Biochemist: The target is a class I SAM-dependent methyltransferase from Planctomycetia, possibly just one domain of it: MSQLGTLKHAYLSYFSQPATDRVIYRLIDKHPVRSILELGVGDAVRAERMISLASRQQADVELRYIGIDLFEDRPAGAPQIALKQAYLQLRQQNVKVRLVPGDPLEALTRIANEITGIDLVVVAGDQEPASMARAWMFLPRMVHGETIFLAQAVDPQGRLGDFAPLTRQQVDELACQGGRRRRLAA

The starting minibinder is: MEDYSKEELKEFFDFLSKNMPAFFKLILENGNEEDFVKYMGDDLSDEDKRRGRSSFKLLRELYKEYKRLQ

Here is the predicted structure of the unmutated complex.
């Protein structure tokens, strides 16, 4: 691997903005990742960076990226990208990109039974809270025992913080709570 | 320092300029070690701190070379 490629990884891991995302890039450096589910694509900059890092580690293995977002239906003023533009920005050889428009609940309802074995799940903090709370019910069926979950902290003012790992027990509890909420709302 | 072509440095710094905030550019150009450490944050492992420091030094040297070639 060239010294410049290593420096690109180091830049993302230690010096990139937003600083909240650096932990994701350090994790990808340390753990081979062949499949990524991102809830909250935003302007696709994080996705492009994750894809670049993960695909370089295993250049002979196809990387799967699944991105869920409102895309052009996001409220004005937030970082966003149109679905077609996100696909063009993210596509590359040996990377299978699937973009699913909708809020977390709507999107996962459509795809959760068709996608399994996800290595890394990234949950951005800017997801609509009620939709995300319910959507957790779908994640256990899409993953395996070694899956890494990173969820972005959100303070009481709605400001986005660092990503932090969730244990599988925490994920299972969120999924249980999400299932209860969905049944009650029905 | 390895000998890089003009094209290789341009590609690398095109990536960085797309991704590098102006404040970090000032640290890269003029900052001391304390500025760099503050910019990285203080919740890193010792290994990550070492990797960050080594990477910053090399990035600074390459940035100086890139500026000289423009």
């Amino acid at each position: 691997m060239s010294q410049l490629g290593t420096l690109k990884h180091a830049y993302l891991s230690y010096f990139s903005q937003p600083a909240t995302d650096r932990v994701i890039y350090r994790l990808i450096d340390k753990h081979p990742v062949r499949s990524i589910l991102e809830l909250g694509v935003g302007d696709a900059v994080r996705a492009e960076r994750m894809i670049s890092l993960a695909s370089r580690q295993q250049a002979d293995v196809e990387l799967r990226y699944i991105g869920i977002d409102l895309f052009e239906d996001r409220p004005a003023g937030a970082p966003q990208i149109a679905l077609k533009q996100a696909y063009l920005q993210l596509r590359q050889q040996n990377v299978k990109v699937r973009l699913v428009p909708g809020d977390p609940l709507e999107a996962l309802t459509r795809i959760a039974n068709e996608i399994t074995g996800i290595d890394l799940v990234v949950v951005a903090g800017d997801q609509e809270p009620a939709s995300m709370a319910r959507a957790w019910m779908f994640l256990p069926r899409m993953v395996h025992g070694e899956t890494i979950f990173l969820a972005q902290a959100v303070d009481p003012q709605g400001r986005l913080g660092d990503f932090a790992p969730l244990t599988r027990q925490q994920v299972d509890e969120l999924a249980c709570q999400g299932g209860r909420r969905r049944r009650l709302a029905a | 320092m390895e000998d890089y072509s003009k094209e290789e440095l341009k590609e690398f710094f095109d990536f960085l300029s797309k991704n590098m905030p102006a404040f970090f550019k000032l640290i890269l150009e003029n900052g001391n070690e304390e500025d760099f450490v503050k910019y990285m944050g203080d919740d890193l492992s010792d290994e990550d701190k070492r990797r960050g420091r080594s990477s910053f030094k090399l990035l600074r040297e390459l940035y100086k070379e890139y500026k000289r070639l423009q």

How does it sit?

Structural biologist: Its four helices lie against a mostly helical site. Binder side chains, largely hydrophobic, cover the target's Leu4, Leu7, Tyr11, Tyr14 and Phe15, while binder Asp48 pairs with target Arg26 and Lys30. Every structure and outcome here is computed, not measured.

Biochemist: Binder Asn19, in helix 1, touches target Tyr11 and hydrogen-bonds to it and to Arg49. Evaluate N19R: better binder, worse, or equivalent?

Structural biologist: Far worse, by prediction. The mutant has no reliable docking position, plausibly because its new positive charge faces target Arg49. The starting design remains the current lead.

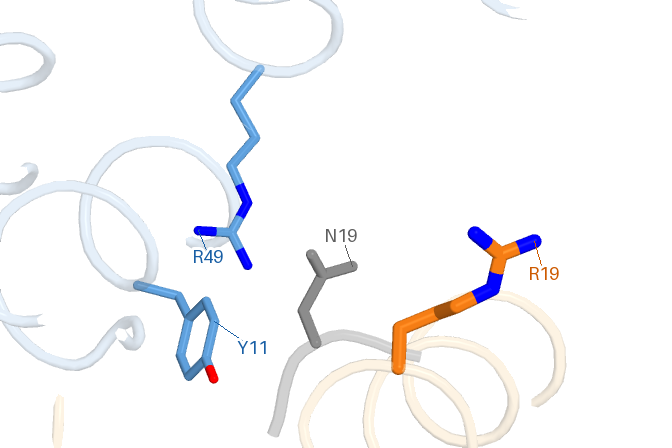
N19R overlaid on the earlier pose near target Tyr11 and Arg49, with the old side chain gray, the new one orange and target residues blue. Throughout, dashed lines are the polar contacts of just the one model drawn; the text goes by what most predictions agree on, which may be fewer bonds.

Biochemist: In helix 1, binder Phe12 touches target Leu4, Leu7 and Lys8, and binder Phe15 touches target Lys8 and Leu12. Does F12L+F15Y hold on as well?

Structural biologist: Yes, and it is predicted to hold better, becoming the current lead. Binder Leu12 keeps both leucine contacts, and Tyr15 keeps Lys8. Binder Glu8 now reaches target Leu4, and Glu11 forms a salt bridge with Lys8. The helix may seat more comfortably, but neither replacement can be credited alone.

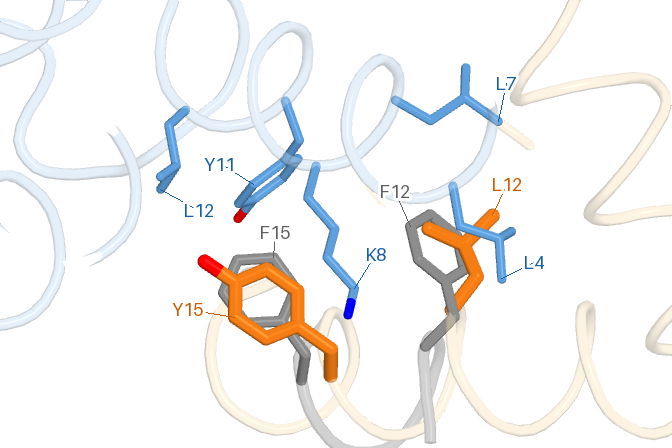
F12L+F15Y with target Leu4, Leu7, Lys8, Tyr11 and Leu12.

Biochemist: Binder Asp48, in helix 4, hydrogen-bonds to target Tyr14 and forms salt bridges with Arg26 and Lys30. Is D48E likely to be stickier?

Structural biologist: No, it is predicted to be much less sticky, so Asp48 stays. No dependable binding arrangement emerges. Glutamate keeps the charge, but its extra methylene may push the carboxylate out of register with those partners.

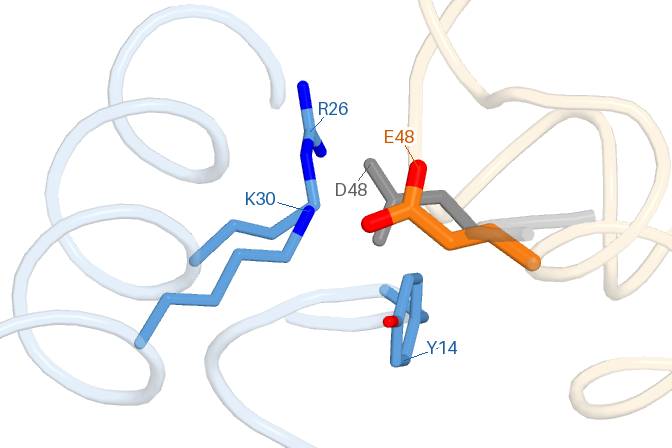
D48E overlaid on the earlier pose, with target Tyr14, Arg26 and Lys30.

Biochemist: Binder Phe13, in helix 1, has no lasting contact with the target. How does F13M rate?

Structural biologist: As a far worse binder in the predictions, and it is dropped. Its placement on the target becomes uncertain. Interface contacts don't explain this; the ring may support the binder's own fold.

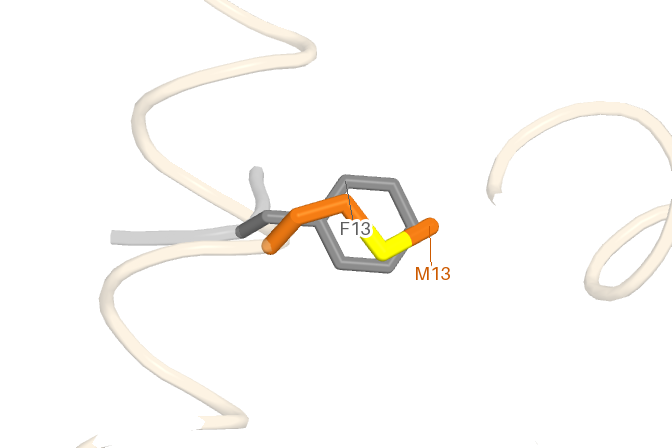
F13M overlaid on the earlier pose, with no target residue near enough to draw.

Biochemist: Binder Phe36, in helix 3, makes no consistent target contact in the current lead. Does F36I hold on as well?

Structural biologist: Yes, and better, the predictions say, so it becomes the current lead. Ile36 rests against target Phe15. Its compact, branched side chain may fit beside that ring more readily than another ring does.

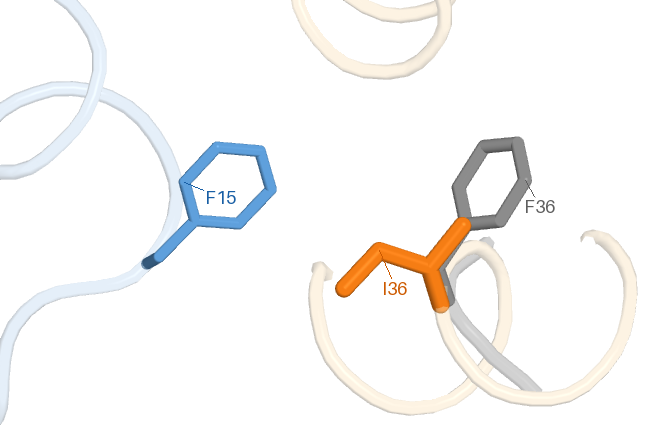
F36I with target Phe15.

Biochemist: Binder Glu11, in helix 1, touches target Leu4 and pairs with Lys8. Would E11I be stickier?

Structural biologist: No, far less sticky by prediction, so Glu11 stays. The mutant finds no convincing position. Isoleucine cannot form the salt bridge, probably leaving target Lys8 without its charged partner.

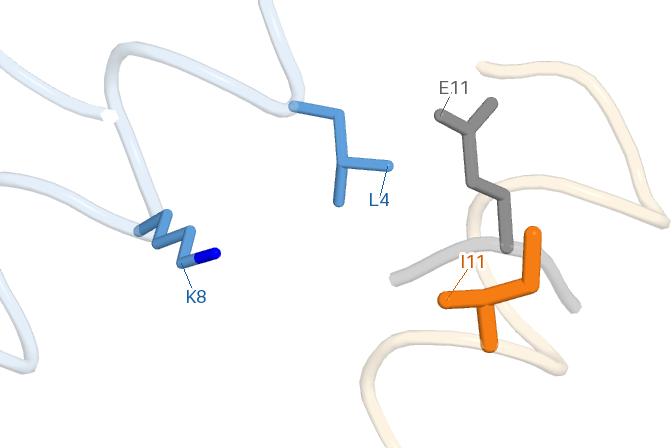
E11I with target Leu4 and Lys8.

Biochemist: Binder Ile36 touches target Phe15, while Arg53, in helix 4, makes no regular target contact. Evaluate I36F+R53I.

Structural biologist: A far worse predicted binder, and the current lead stands. Phe36 touches target Phe15, as binder Leu59 now does, and Ile53 stays off the target. The Glu11 salt bridge disappears, along with binder Phe24's contact with target Tyr11 and Asp48's packing against Tyr14. Undoing F36I plausibly contributes, but R53I's share is unknown.

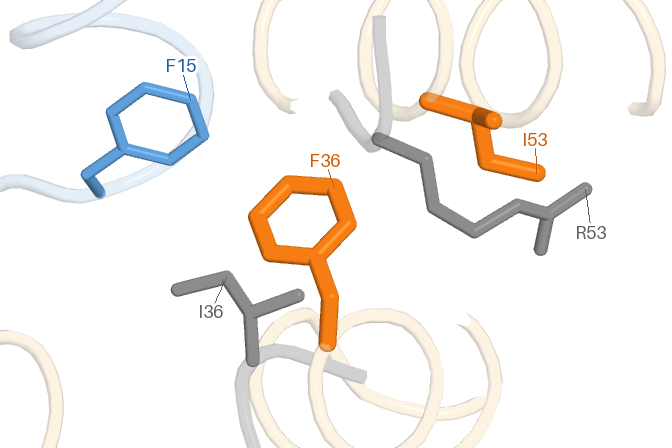
I36F+R53I with target Phe15.

Biochemist: Binder Ser55, in helix 4, only grazes target Ala10 and Phe15. Does S55A hold on as well?

Structural biologist: Yes, about as well in the model, and the current lead is unchanged. Alanine brushes the same residues, suggesting that the hydroxyl adds little.

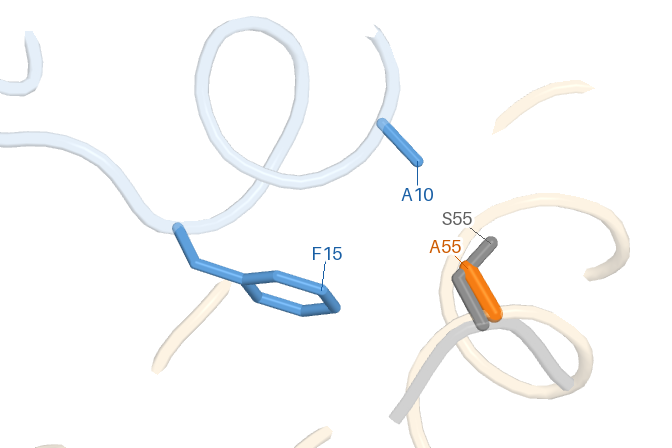
S55A with target Ala10 and Phe15.

Biochemist: Binder Met20, in the loop after helix 1, lightly brushes target Tyr11. Is M20R likely to be stickier?

Structural biologist: No, it is expected to be much less sticky, so Met20 stays. Arg20 hydrogen-bonds to target Tyr11 and the Phe15 backbone, and touches Gln17. But the binder shifts: Glu11 and Tyr15 lose target Lys8, and binder Leu12 loses Leu4. The new bonds apparently fail to compensate for dislodging helix 1.

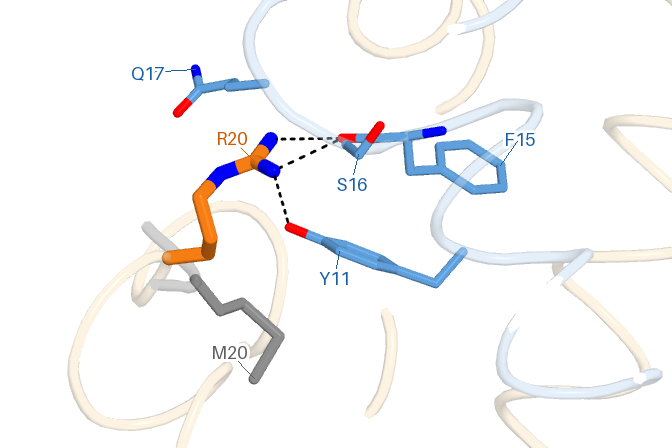
M20R with target Tyr11, Phe15, Ser16 and Gln17, the old binder overlaid on the new pose.

Biochemist: Binder Val37, in helix 3, has no persistent target contact. Is V37I better, worse, or equivalent?

Structural biologist: Roughly equivalent by prediction, so the current lead keeps valine. Isoleucine also stays clear of the target, and there seems to be room for its extra carbon.

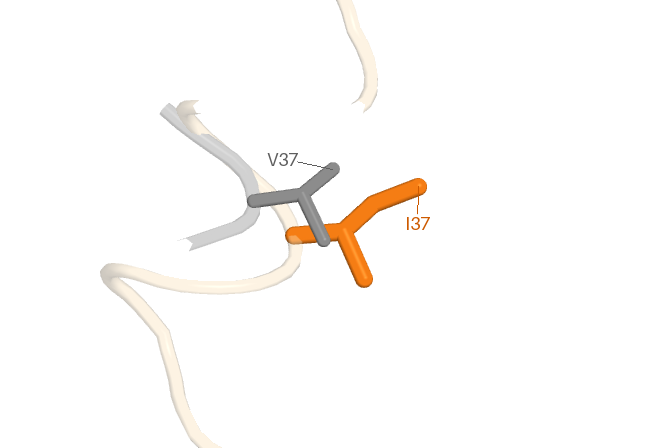
V37I, with no target residue near enough to draw.

Biochemist: In the current lead, binder Asn19 touches target Tyr11 and shares a backbone hydrogen bond with it. Does N19Q hold on as well?

Structural biologist: Yes, and its predicted grip is better, making it the current lead. Gln19 gives up that backbone bond but still touches Tyr11, and it restores the starting design's hydrogen bond to target Arg49. A longer neutral amide probably supplies reach without arginine's repulsion.

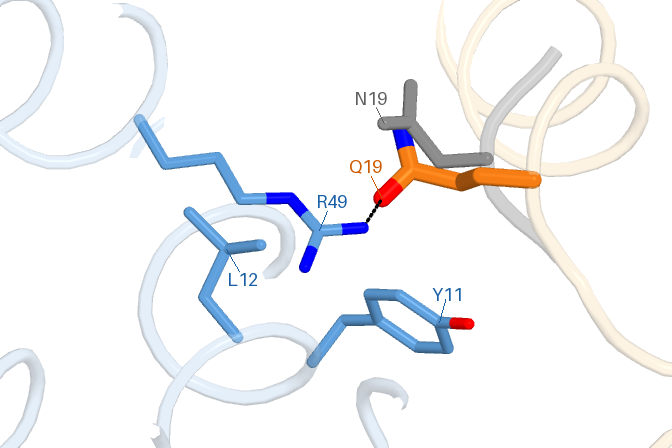
N19Q with target Tyr11, Leu12 and Arg49.

Biochemist: Binder Glu2, in the opening loop, is clear of the target. Binder Arg51, in helix 4, touches target Tyr14 near the like-charged Lys30. Would E2S+R51K be stickier?

Structural biologist: No, predicted binding is about the same, and neither is kept. Ser2 stays clear and Lys51 still touches Tyr14. The like-charge encounter goes, but so do Asp48's bridge to Lys30 and binder Tyr39's backbone bond with target Arg22. These effects may cancel.

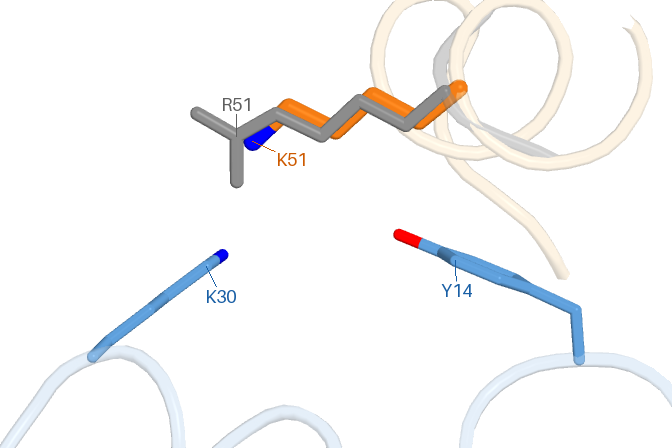
R51K with target Tyr14 and Lys30.

Biochemist: Binder Tyr4, in the opening loop, covers target Leu4 and Leu7, and binder Met20 grazes Tyr11. Evaluate Y4S+M20K.

Structural biologist: A worse predicted binder, so the current lead stands. Neither new residue engages the target. Binder Leu59 gains target Leu7, but binder Glu8, Pro21 and Ile36 lose Leu4, Gln17 and Phe15, respectively. Uncovering the leucines could hurt, as could another positive charge at position 20; the effects can't be separated.

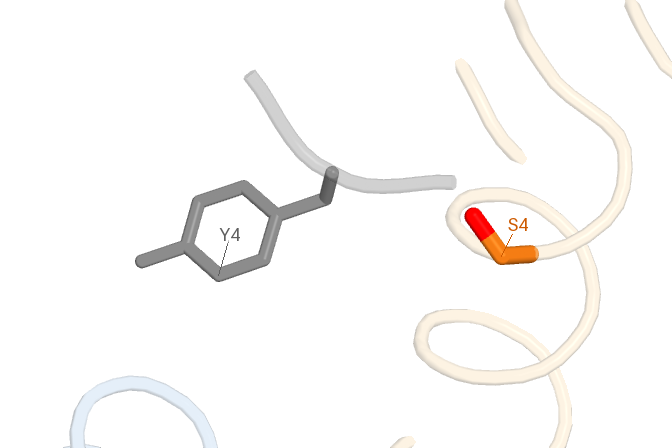
Y4S, the old binder overlaid on the new pose, with no target residue near enough to draw.

Biochemist: Binder Tyr39, in helix 3, lies against target Phe15, hydrogen-bonds to its backbone and to Gln17, and has a backbone bond with Arg22. Does Y39L hold on as well?

Structural biologist: No, it is predicted to hold less well, so Tyr39 stays. Leucine keeps the Phe15 packing and Arg22 bond but loses the other hydrogen bonds, and binder Ile36 slips off Phe15. Despite gains elsewhere, tyrosine's pairing of ring and hydroxyl seems to suit this spot better.

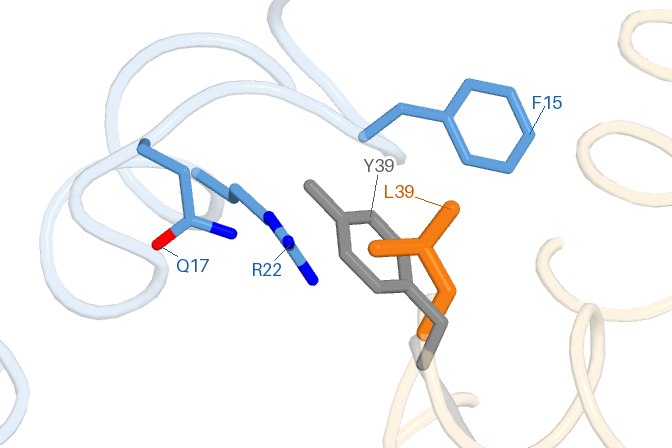
Y39L with target Phe15, Gln17 and Arg22.

Biochemist: Binder Met40, in helix 3, touches target Phe15, and binder Leu58, in helix 4, touches Leu7. Is M40F+L58S likely to be stickier?

Structural biologist: No, far less sticky by prediction, and both are dropped. Phe40 still meets Phe15, but Ser58 hardly reaches Leu7. Binder Tyr4 also loses Leu7, and the Glu11 salt bridge breaks. Exposing Leu7 is a plausible cause, though the bulkier Phe40 may contribute.

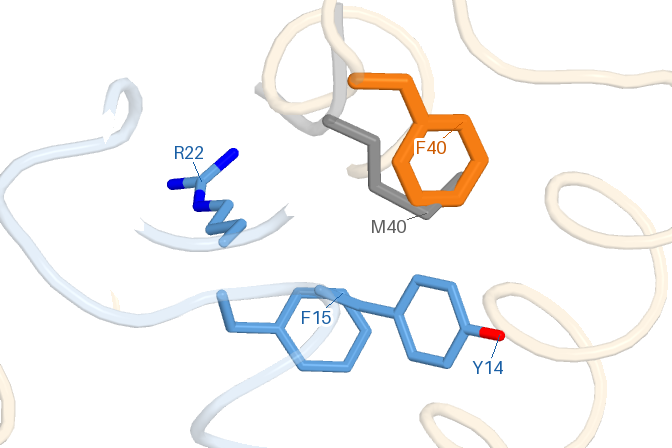
M40F with target Tyr14, Phe15 and Arg22.

Biochemist: Which design is best overall?

Structural biologist: The one carrying F12L+F15Y+N19Q+F36I, predicted to bind far better than the start, with a confidently modelled interface: MEDYSKEELKELFDYLSKQMPAFFKLILENGNEEDIVKYMGDDLSDEDKRRGRSSFKLLRELYKEYKRLQ

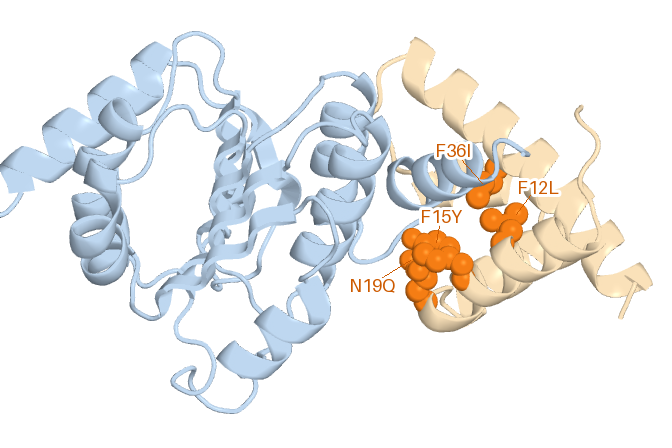
The whole final complex, target pale blue and binder pale orange, with side chains that differ from the start as orange spheres.

Biochemist: What does this target want from a binder?

Structural biologist: The predictions favor hydrophobic cover with well-placed polar partners. Binder Tyr4, Leu12 and Leu58 cover target Leu7, with Tyr4 also reaching Leu4. Binder Leu16 and Phe24 meet target Tyr11, while Phe24, Ile36, Tyr39, Met40 and Phe56 surround target Phe15. Isoleucine is favored over phenylalanine at 36, and hydrogen-bonding tyrosine over leucine at 39.

Target Lys8 is best served by an acid at binder position 11, with Tyr15 alongside. Arg49 suits a neutral glutamine at 19, and Tyr14, Arg26 and Lys30 suit the short aspartate at 48.

The predictions argue against arginine at 19 or 20, lengthening Asp48, removing Glu11's charge, or trading Phe13 for methionine. Serine at 4 or 58 is also suspect, though each appears only alongside another replacement.